# Varying an antibody against an RNA methyltransferase

The target was an RNA methyltransferase from Alphaproteobacteria: MAIDEALSARLRDRLAGLEGVSEKKMFGGLCFMVNGHMVAAASRRNGEGRYLFRIGKENADAAARLGQSEPMIHNGRRMSGFYFVDADDCSDADFAEWMSVAVENAFSLPPKP

The starting antibody Fv had these heavy (HC) and light (LC) chains, each numbered sequentially: VH: QVQLQESGPGLVKPSETLSLTCTVSGFSVSLYMAHWVRQAPGKGLEWLGVIYLSGFTEYNTPFTSRLTISVDTSKNQFSLKLSSVTAADTAVYYCARHGKSVLDHWGQGTLVTVSS VL: EIVLTQSPDFQSVTPKEKVTITCRASQSAGKHLHWYQQKPDQSPKLLIKHKSELVSGIPSRFSGSGSGTDFTLTINSLEAEDAATYYCQQTFSIPLTFGQGTKLEIK

The predicted pose of the binder on its target:
């Protein structure tokens, strides 16, 4: 599993101009943070590119409407509000909406120090 | 049942603004993205633009300076305005719901004729 | 922009024959290629979504297949009510685009 530079650049470009953006290696890829809260990450695993979006647990219905996604499972536990999306099959409109909901979620949370 | 219905004036004068409303039932406009598509008489389908759940919009390149798509959640409606119209804007106009990366429900369409 | 080119533009066919319509994308559309049927004075009706998924209520004589750039709509045993114009459409990339259409007539 490695950082995918093209997918990461796409996420970076989408967040350009926002304040409080930072990057961190996490979840086997490159993770993008807003005010210390994860927004999205990109990685490639076994040749398959994917995004991880954090939209918050109250937005699960949005995930069901945006296209195909899978909830994140970590150590046998469902991570509420986190969804994997196949990056090579994510349409422009769906990508834009995933990012919009994820950014909105991050801004709804108190900033982390 | 999911339904969409376009409405508005059927005749618009050149240089004026074409204004349409898409009234929906069976779903909330706050929960789905929507698209506008048009079809000139005897021609193919042309995508105009999309409105996202956030209210953000994207428009097809030829229309970026003339097109406004909006949503009114209190009336459960989407709207389209196209300014500075010419005869080339004569078409049937459709609104369509975006579900799981496809336009899964369409209105029946409304013909708008641009003529003096 | 992804340009979709359909073939043929027009076909006159005998009932119960198999009909094949192709759609070629100028670049990959992934699985986000869909097929619509449009009858005169009606809105487009979704038949096949995501390359090959038959929409609920659509007769099983319709099927779709393809790859990221080459897609096919098949009508096994054409019926009279299938006379219509058929469009492919991609939703992978903005702007969304349609093929130019294929008109089927019944002999």
């Amino acid at each position: 599993m490695a950082i995918d530079e093209a997918l990461s650049a796409r996420l970076r470009d989408r967040l350009a101009g926002l304040e409080g953006v930072s990057e961190k290696k996490m979840f086997g890829g490159l993770c993008f943070m807003v005010n210390g809260h994860m927004v999205a990450a990109a990685s490639r695993r076994n040749g398959e590119g994917r995004y991880l979006f954090r939209i918050g647990k109250e937005n699960a219905d949005a995930a069901a409407r945006l296209g195909q996604s899978e909830p994140m499972i970590h150590n046998g536990r469902r991570m509420s509000g986190f969804y994997f999306v196949d990056a090579d099959d994510c349409s422009d409109a769906d990508f834009a909406e995933w990012m919009s909901v994820a950014v909105e979620n991050a801004f709804s949370l108190p900033p982390k120090p | 049942q999911v339904q969409l219905q376009e409405s508005g004036p059927g005749l618009v004068k050149p240089s004026e603004t074409l204004s349409l409303t898409c009234t929906v039932s069976g779903f909330s406009v706050s929960l789905y993205m929507a698209h506008w598509v048009r079809q000139a008489p005897g021609k193919g389908l042309e995508w105009l633009g999309v409105i996202y759940l956030s209210g953000f919009t994207e428009y097809n390149t030829p229309f970026t300076s003339r097109l406004t798509i909006s949503v009114d959640t209190s009336k459960n409606q989407f709207s389209l305005k196209l300014s500075s119209v010419t005869a080339a804007d004569t078409a049937v106009y459709y609104c369509a719901r975006h579900g799981k990366s496809v336009l899964d429900h369409w209105g029946q369409g409304t013909l708008v004729t641009v003529s003096s | 922009e992804i340009v979709l080119t359909q073939s043929p533009d027009f076909q006159s066919v005998t009932p119960k024959e198999k009909v094949t319509i192709t759609c070629r994308a100028s670049q990959s559309a992934g699985k986000h290629l869909h097929w619509y049927q449009q009858k005169p004075d009606q809105s487009p009706k979704l038949l096949i979504k995501h390359k090959s998924e038959l929409v609920s209520g659509i007769p099983s004589r319709f099927s779709g297949s393809g790859s990221g750039t080459d897609f096919t709509l098949t009508i096994n045993s054409l019926e009279a009510e299938d006379a219509a114009t058929y469009y492919c459409q991609q939703t992978f990339s903005i702007p969304l685009t349609f093929g130019q259409g294929t008109k089927l007539e019944i002999k």

Every structure and outcome below was computed, and none was confirmed by experiment.

## 1. HC L53T and LC G30K

HC Leu53 lay against target Glu97 and hydrogen-bonded to it through the backbone, while LC Gly30 only grazed target Asp89. Under L53T and G30K, predicted affinity went up sharply, and this candidate became the current lead.

HC Thr53 kept the leucine's contacts and added a side-chain hydrogen bond to Glu97, and LC Lys30 settled against Asp89. A hydroxyl and a positive charge both plausibly suited this acidic surface, though their contributions could not be separated.

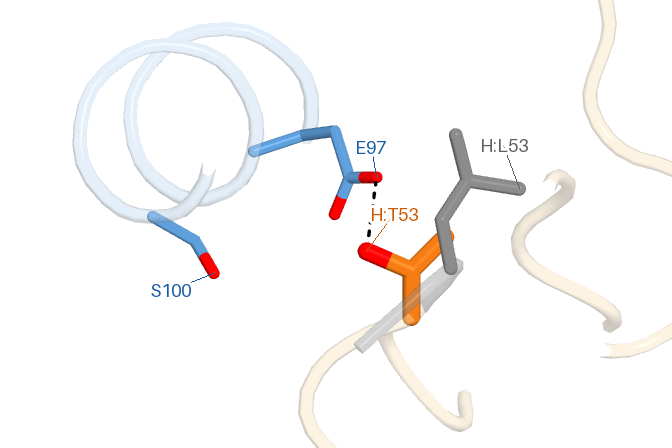
HC L53T near target Glu97 and Ser100, with the old side chain gray, the new one orange and target residues blue. Each close-up shows one of several predicted models, with close polar atoms joined by dashes; the discussion ignores those that don't recur across predictions.

## 2. HC S101Y and LC H32R

HC Ser101 hydrogen-bonded to target Asp94, and LC His32 to the backbone of target Asp89. The affinity prediction for this pair was a steep decline from the current lead.

LC Arg32 kept the backbone bond and added a salt bridge to Asp89. HC Tyr101 pressed against target Leu66, Gln68, Ser91 and Asp94 but lacked the serine's hydrogen bond. That loss, or crowding by the larger side chains, may have outweighed the new contacts.

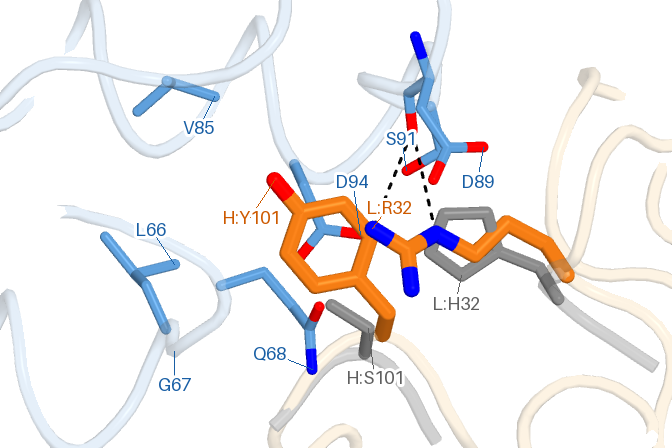
HC S101Y and LC H32R among target Leu66, Gln68, Asp89, Ser91 and Asp94.

## 3. HC Y32R and HC S54T

HC Tyr32 rested on target Arg65, and HC Ser54 just reached target Ser100. In the presence of Y32R and S54T, modelled binding appeared diminished.

HC Thr54 met target Ser100, Val101 and Glu104, but HC Arg32 put a positive charge beside Arg65. The backbone hydrogen bond between HC Lys100 and Arg65 disappeared, as did some LC contacts. Charge repulsion was a likely cause, although the pair did not isolate it.

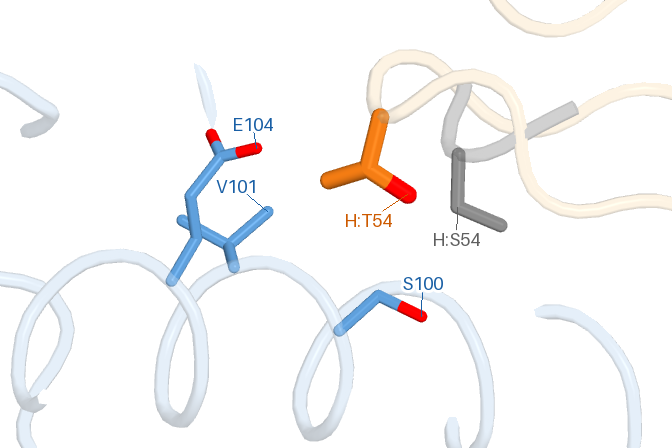
HC S54T beside target Ser100, Val101 and Glu104.

## 4. LC F92S

LC Phe92 lay across target Asp89, Cys90 and Ser91, and its backbone hydrogen-bonded to that of target Asp92. Under F92S, predicted affinity went down sharply.

LC Ser92 retained only the backbone bond. Nearby, LC Ser93 lost its hydrogen bond to Asp92 and LC Ile94 its packing there, and a new bond from LC Lys30 to the Cys90 backbone did not compensate. The ring probably both covered the target surface and steadied its own loop.

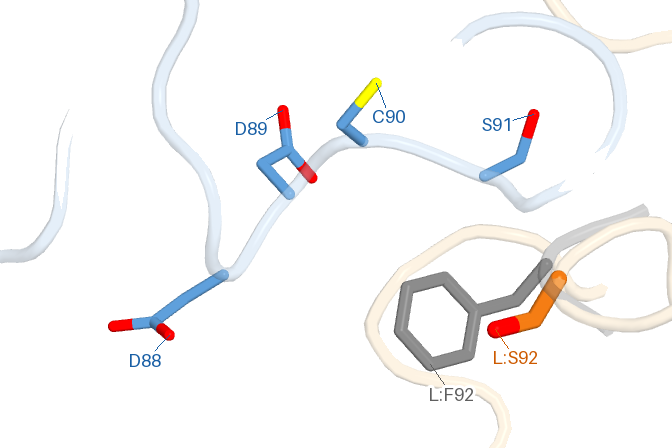
LC F92S beside target Asp88, Asp89, Cys90 and Ser91.

## 5. LC S93K and LC I94L

Both old residues engaged target Asp92: LC Ser93 through a hydrogen bond, and LC Ile94 through packing and a backbone hydrogen bond. The computed affinity showed an improvement over the current lead, and both mutations were carried forward.

LC Lys93 formed a salt bridge with Asp92 and LC Leu94 preserved the isoleucine's contacts, though LC Lys30 eased away from target Asp89. The new charge pair offered a natural explanation, but the leucine may also have contributed.

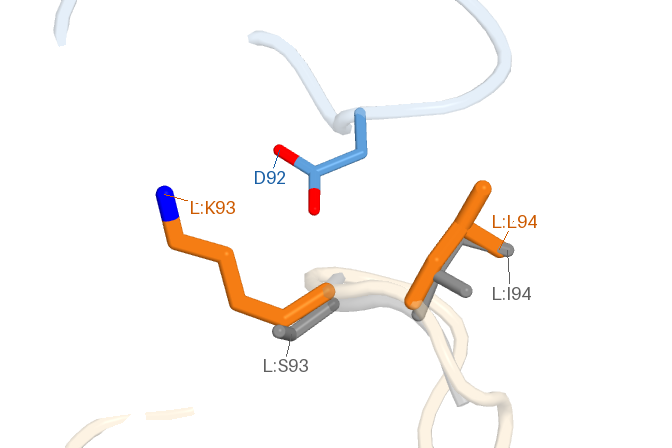
LC S93K and I94L around target Asp92.

## 6. HC S54G and LC L94F

In the new lead, HC Ser54 hydrogen-bonded to target Ser100, and LC Leu94 sat against target Asp92. In the presence of S54G and L94F, predicted binding appeared greatly diminished.

HC Gly54, having no hydroxyl, lost the bond. LC Phe94 extended onto target Ala93, while HC Tyr52 lost contact with that alanine and HC Thr53 lost its backbone bond to target Glu97. Despite some gains elsewhere, a looser HC loop and an intruding ring could both have hurt.

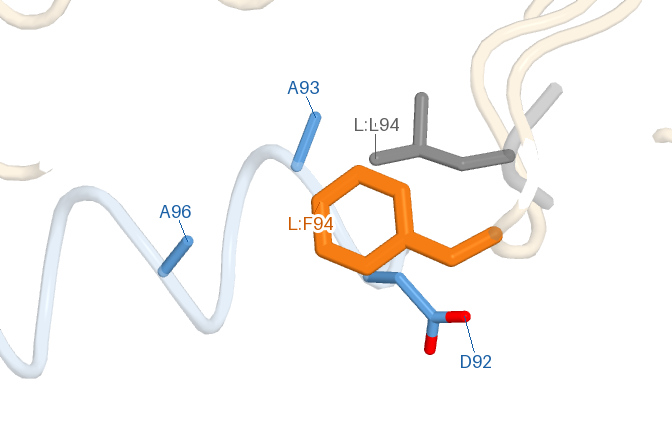
LC L94F near target Asp92, Ala93 and Ala96.

## 7. HC M33Q

HC Met33 nestled against target Ala93 and Glu97. Under M33Q, expected affinity fell steeply.

HC Gln33 hydrogen-bonded to Glu97 and the Ala93 backbone, which looked attractive locally. However, HC His98 lost its hydrogen bond to target Asp94, and HC Lys100 its backbone bond to target Arg65. An amide must shed water to enter an interface, and its new bonds probably failed to repay that cost and the loss of methionine's nonpolar fit.

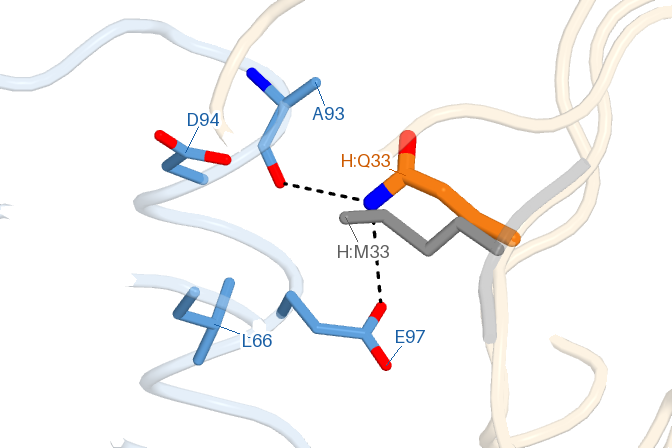
HC M33Q among target Leu66, Ala93, Asp94 and Glu97.

## 8. HC Y32H and LC F92M

This candidate replaced two aromatic residues: HC Tyr32, on target Arg65, and LC Phe92, spanning target Asp89 to Ser91. The affinity prediction was a decline from the current lead.

HC His32 still touched Arg65. LC Met92 kept its backbone bond and reached Asp89 but left Cys90 and Ser91 uncovered, and LC Lys93 lost its salt bridge to target Asp92. Reduced coverage seemed a reasonable explanation, with neither mutation singled out.

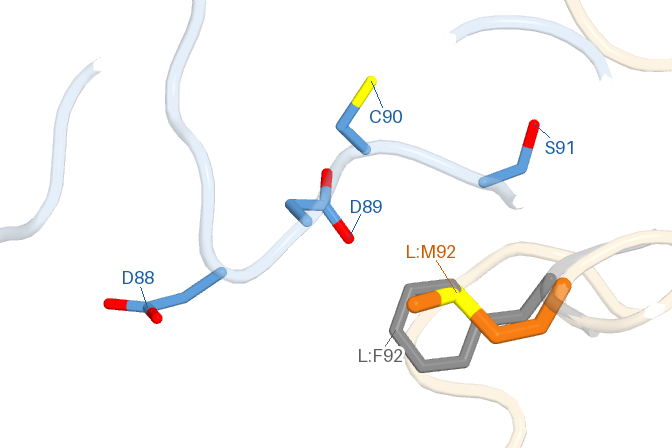
LC F92M alongside target Asp88, Asp89, Cys90 and Ser91.

## 9. HC Y32Q and LC K30Y

HC Tyr32 leaned on target Arg65, whereas LC Lys30 now only brushed target Asp88 and Asp89. With Y32Q and K30Y present, modelled binding appeared weaker.

LC Tyr30 made contact with Asp88, but LC Phe92 came away from Asp89 and target Cys90. HC Gln32 scarcely reached Arg65, and the HC Lys100 backbone bond to that arginine was lost. Either disturbed patch could have accounted for the decline.

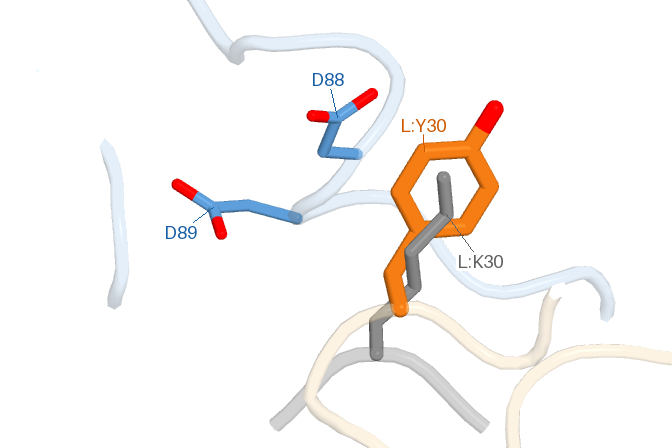
LC K30Y next to target Asp88 and Asp89.

## 10. LC L94F

LC Leu94, which touched target Asp92 and bonded to it through the backbone, was now mutated alone. Under L94F, predicted affinity went down.

LC Phe94 kept those contacts and again reached target Ala93 as HC Tyr52 lost it, suggesting that the two rings competed for space. The drop was smaller than for candidate 6, implying that HC S54G had added to the damage there.

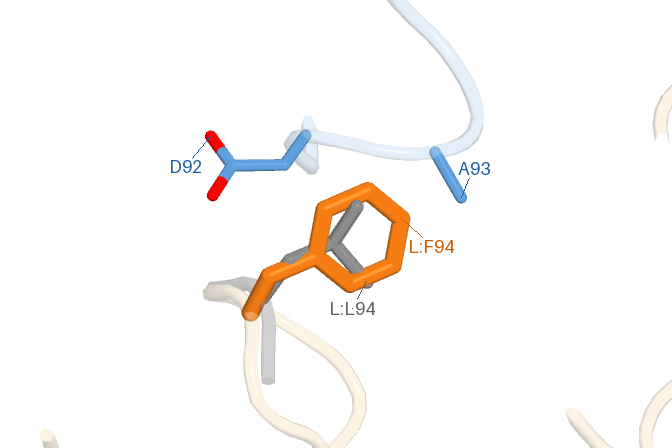
LC L94F beside target Asp92 and Ala93.

## 11. LC F92L

The ring of LC Phe92 covered target Asp89, Cys90 and Ser91. For F92L, computed affinity marked a decline from the current lead.

LC Leu92 held the backbone bond to target Asp92 but lost the ring's packing, and the LC Lys93 salt bridge broke. New hydrogen bonds from LC Lys30 and LC His32 did not make up for this. Together with the serine and methionine results, that suggested the site favored a broad, flat ring over hydrophobicity alone.

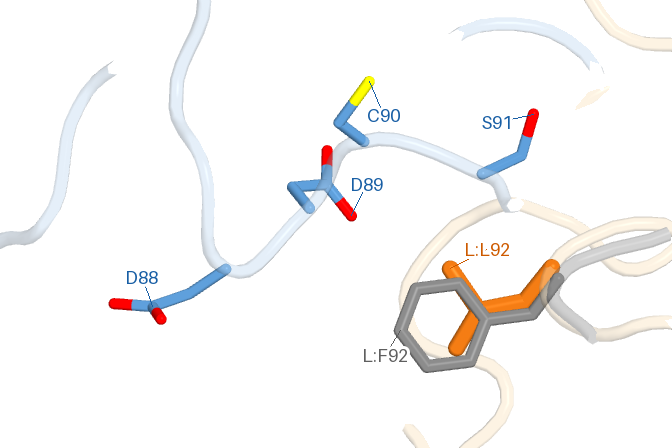
LC F92L near target Asp88, Asp89, Cys90 and Ser91.

## 12. HC M33Q and LC F92L

HC Met33 contacted target Ala93 and Glu97, and LC Phe92 lay along target Asp89 to Ser91. In the presence of both mutations, predicted binding appeared much weaker.

HC Gln33 bonded to the Ala93 backbone, and LC Leu92 kept only its backbone bond. HC His98 and HC Ser101 both lost their hydrogen bonds to target Asp94, and the LC Lys93 salt bridge vanished. Each mutation had been unfavorable alone, and neither seemed to repair the other's disruption.

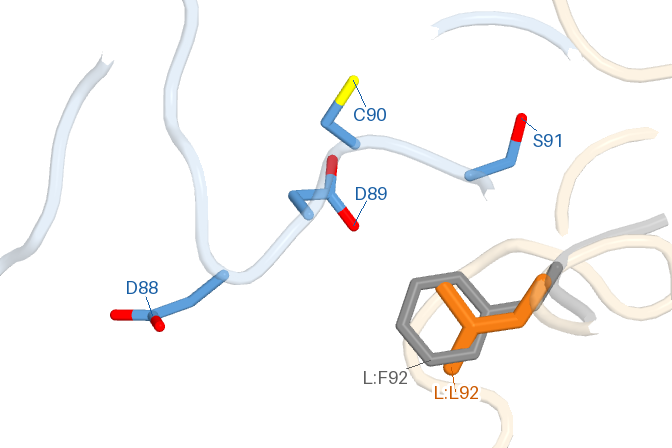
LC F92L with the target stretch from Asp88 to Ser91.

## 13. HC Y32R

HC Tyr32, lying against target Arg65, was this time the only residue changed. Under Y32R, expected affinity dropped sharply.

HC Arg32 still touched Arg65, bringing like charges together, and HC Ser101 lost its bond to target Asp94. An aromatic face can interact favorably with arginine, so the mutation probably traded attraction for repulsion. This supported the suspicion raised by candidate 3.

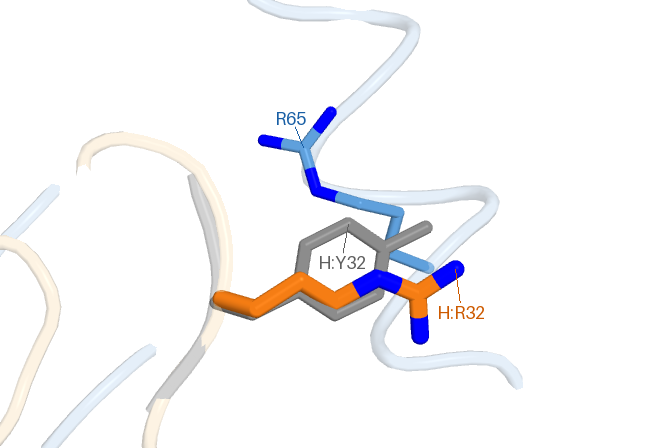
HC Y32R next to target Arg65.

## 14. HC T53Y and LC L94R

HC Thr53 hydrogen-bonded to target Glu97 through both side chain and backbone, while LC Leu94 rested on target Asp92. The affinity forecast was a large decline from the current lead.

This candidate could not be placed reliably on the target, so there were no trustworthy contacts to explain the result.

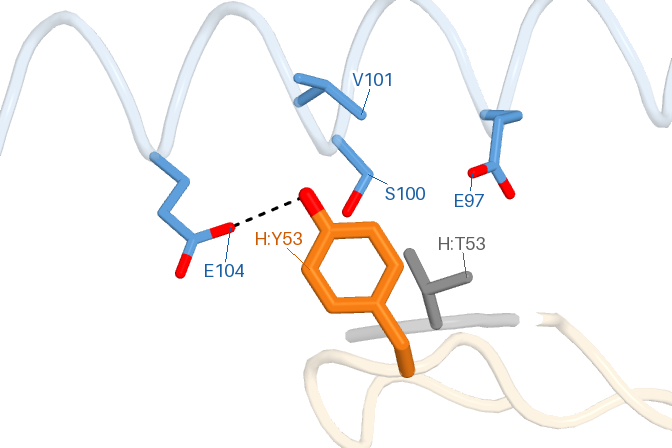
HC T53Y with target Glu97, Ser100, Val101 and Glu104.

## 15. HC G99Y

HC Gly99 made only glancing contact with target Arg65. In the presence of G99Y, predicted binding appeared enhanced, and the mutation was kept.

HC Tyr99 lay against Arg65, and LC Lys31 gained packing against target Gln68. The ring likely filled space that glycine had left empty, giving the arginine another aromatic partner alongside HC Tyr32.

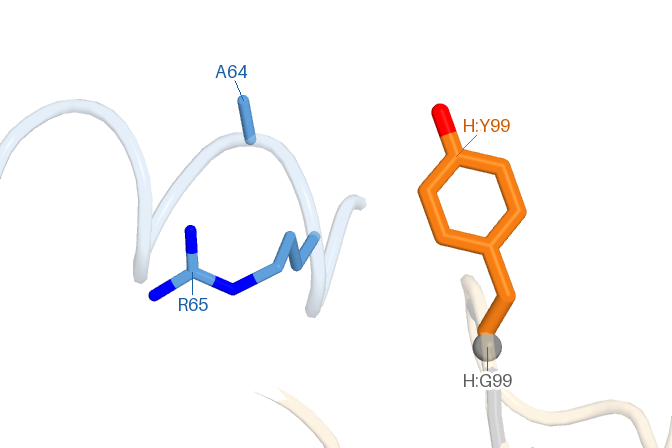
HC G99Y beside target Ala64 and Arg65.

## What the predictions favored

Candidate 15 was the best overall, with predicted binding far better than that of the starting antibody. It carried HC L53T and G99Y, plus LC G30K, S93K and I94L.

Its sequence was: VH: QVQLQESGPGLVKPSETLSLTCTVSGFSVSLYMAHWVRQAPGKGLEWLGVIYTSGFTEYNTPFTSRLTISVDTSKNQFSLKLSSVTAADTAVYYCARHYKSVLDHWGQGTLVTVSS VL: EIVLTQSPDFQSVTPKEKVTITCRASQSAKKHLHWYQQKPDQSPKLLIKHKSELVSGIPSRFSGSGSGTDFTLTINSLEAEDAATYYCQQTFKLPLTFGQGTKLEIK

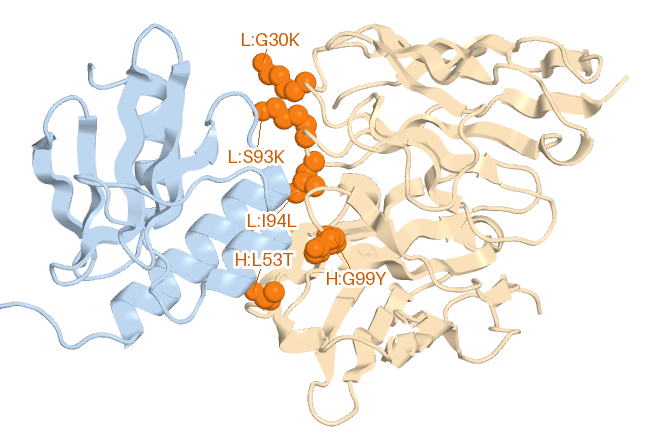
The whole final complex, with the target pale blue, the binder pale orange and side chains that differ from the start as orange spheres.

Along the target's acidic stretch from Asp88 to Asp92, the predictions favored an aromatic anchor flanked by positive charge. LC Phe92 outperformed every replacement tried, with lysines at LC 30 and 31 facing Asp89 and one at LC 93 pairing with Asp92. The added lysines arrived with other mutations, so their individual value remained uncertain.

Along the target helix from Ala93 to Ser100, the preferred designs combined packing from HC Met33 and HC Tyr52 with compact hydrogen-bonding side chains: HC Thr53 for Glu97, HC Ser54 for Ser100, and HC His98 and HC Ser101 for Asp94. Around target Arg65, they had tyrosines at HC 32 and 99 and a backbone bond from HC Lys100.

The predictions argued against positive charge at HC 32, a polar amide at HC 33, removing the ring at LC 92 and adding one at LC 94. Extra contacts alone were a poor guide, since several candidates gained them while breaking established ones. The favored mutations complemented the local target chemistry and left the existing hydrogen bonds to Arg65, Asp94 and Glu97 intact.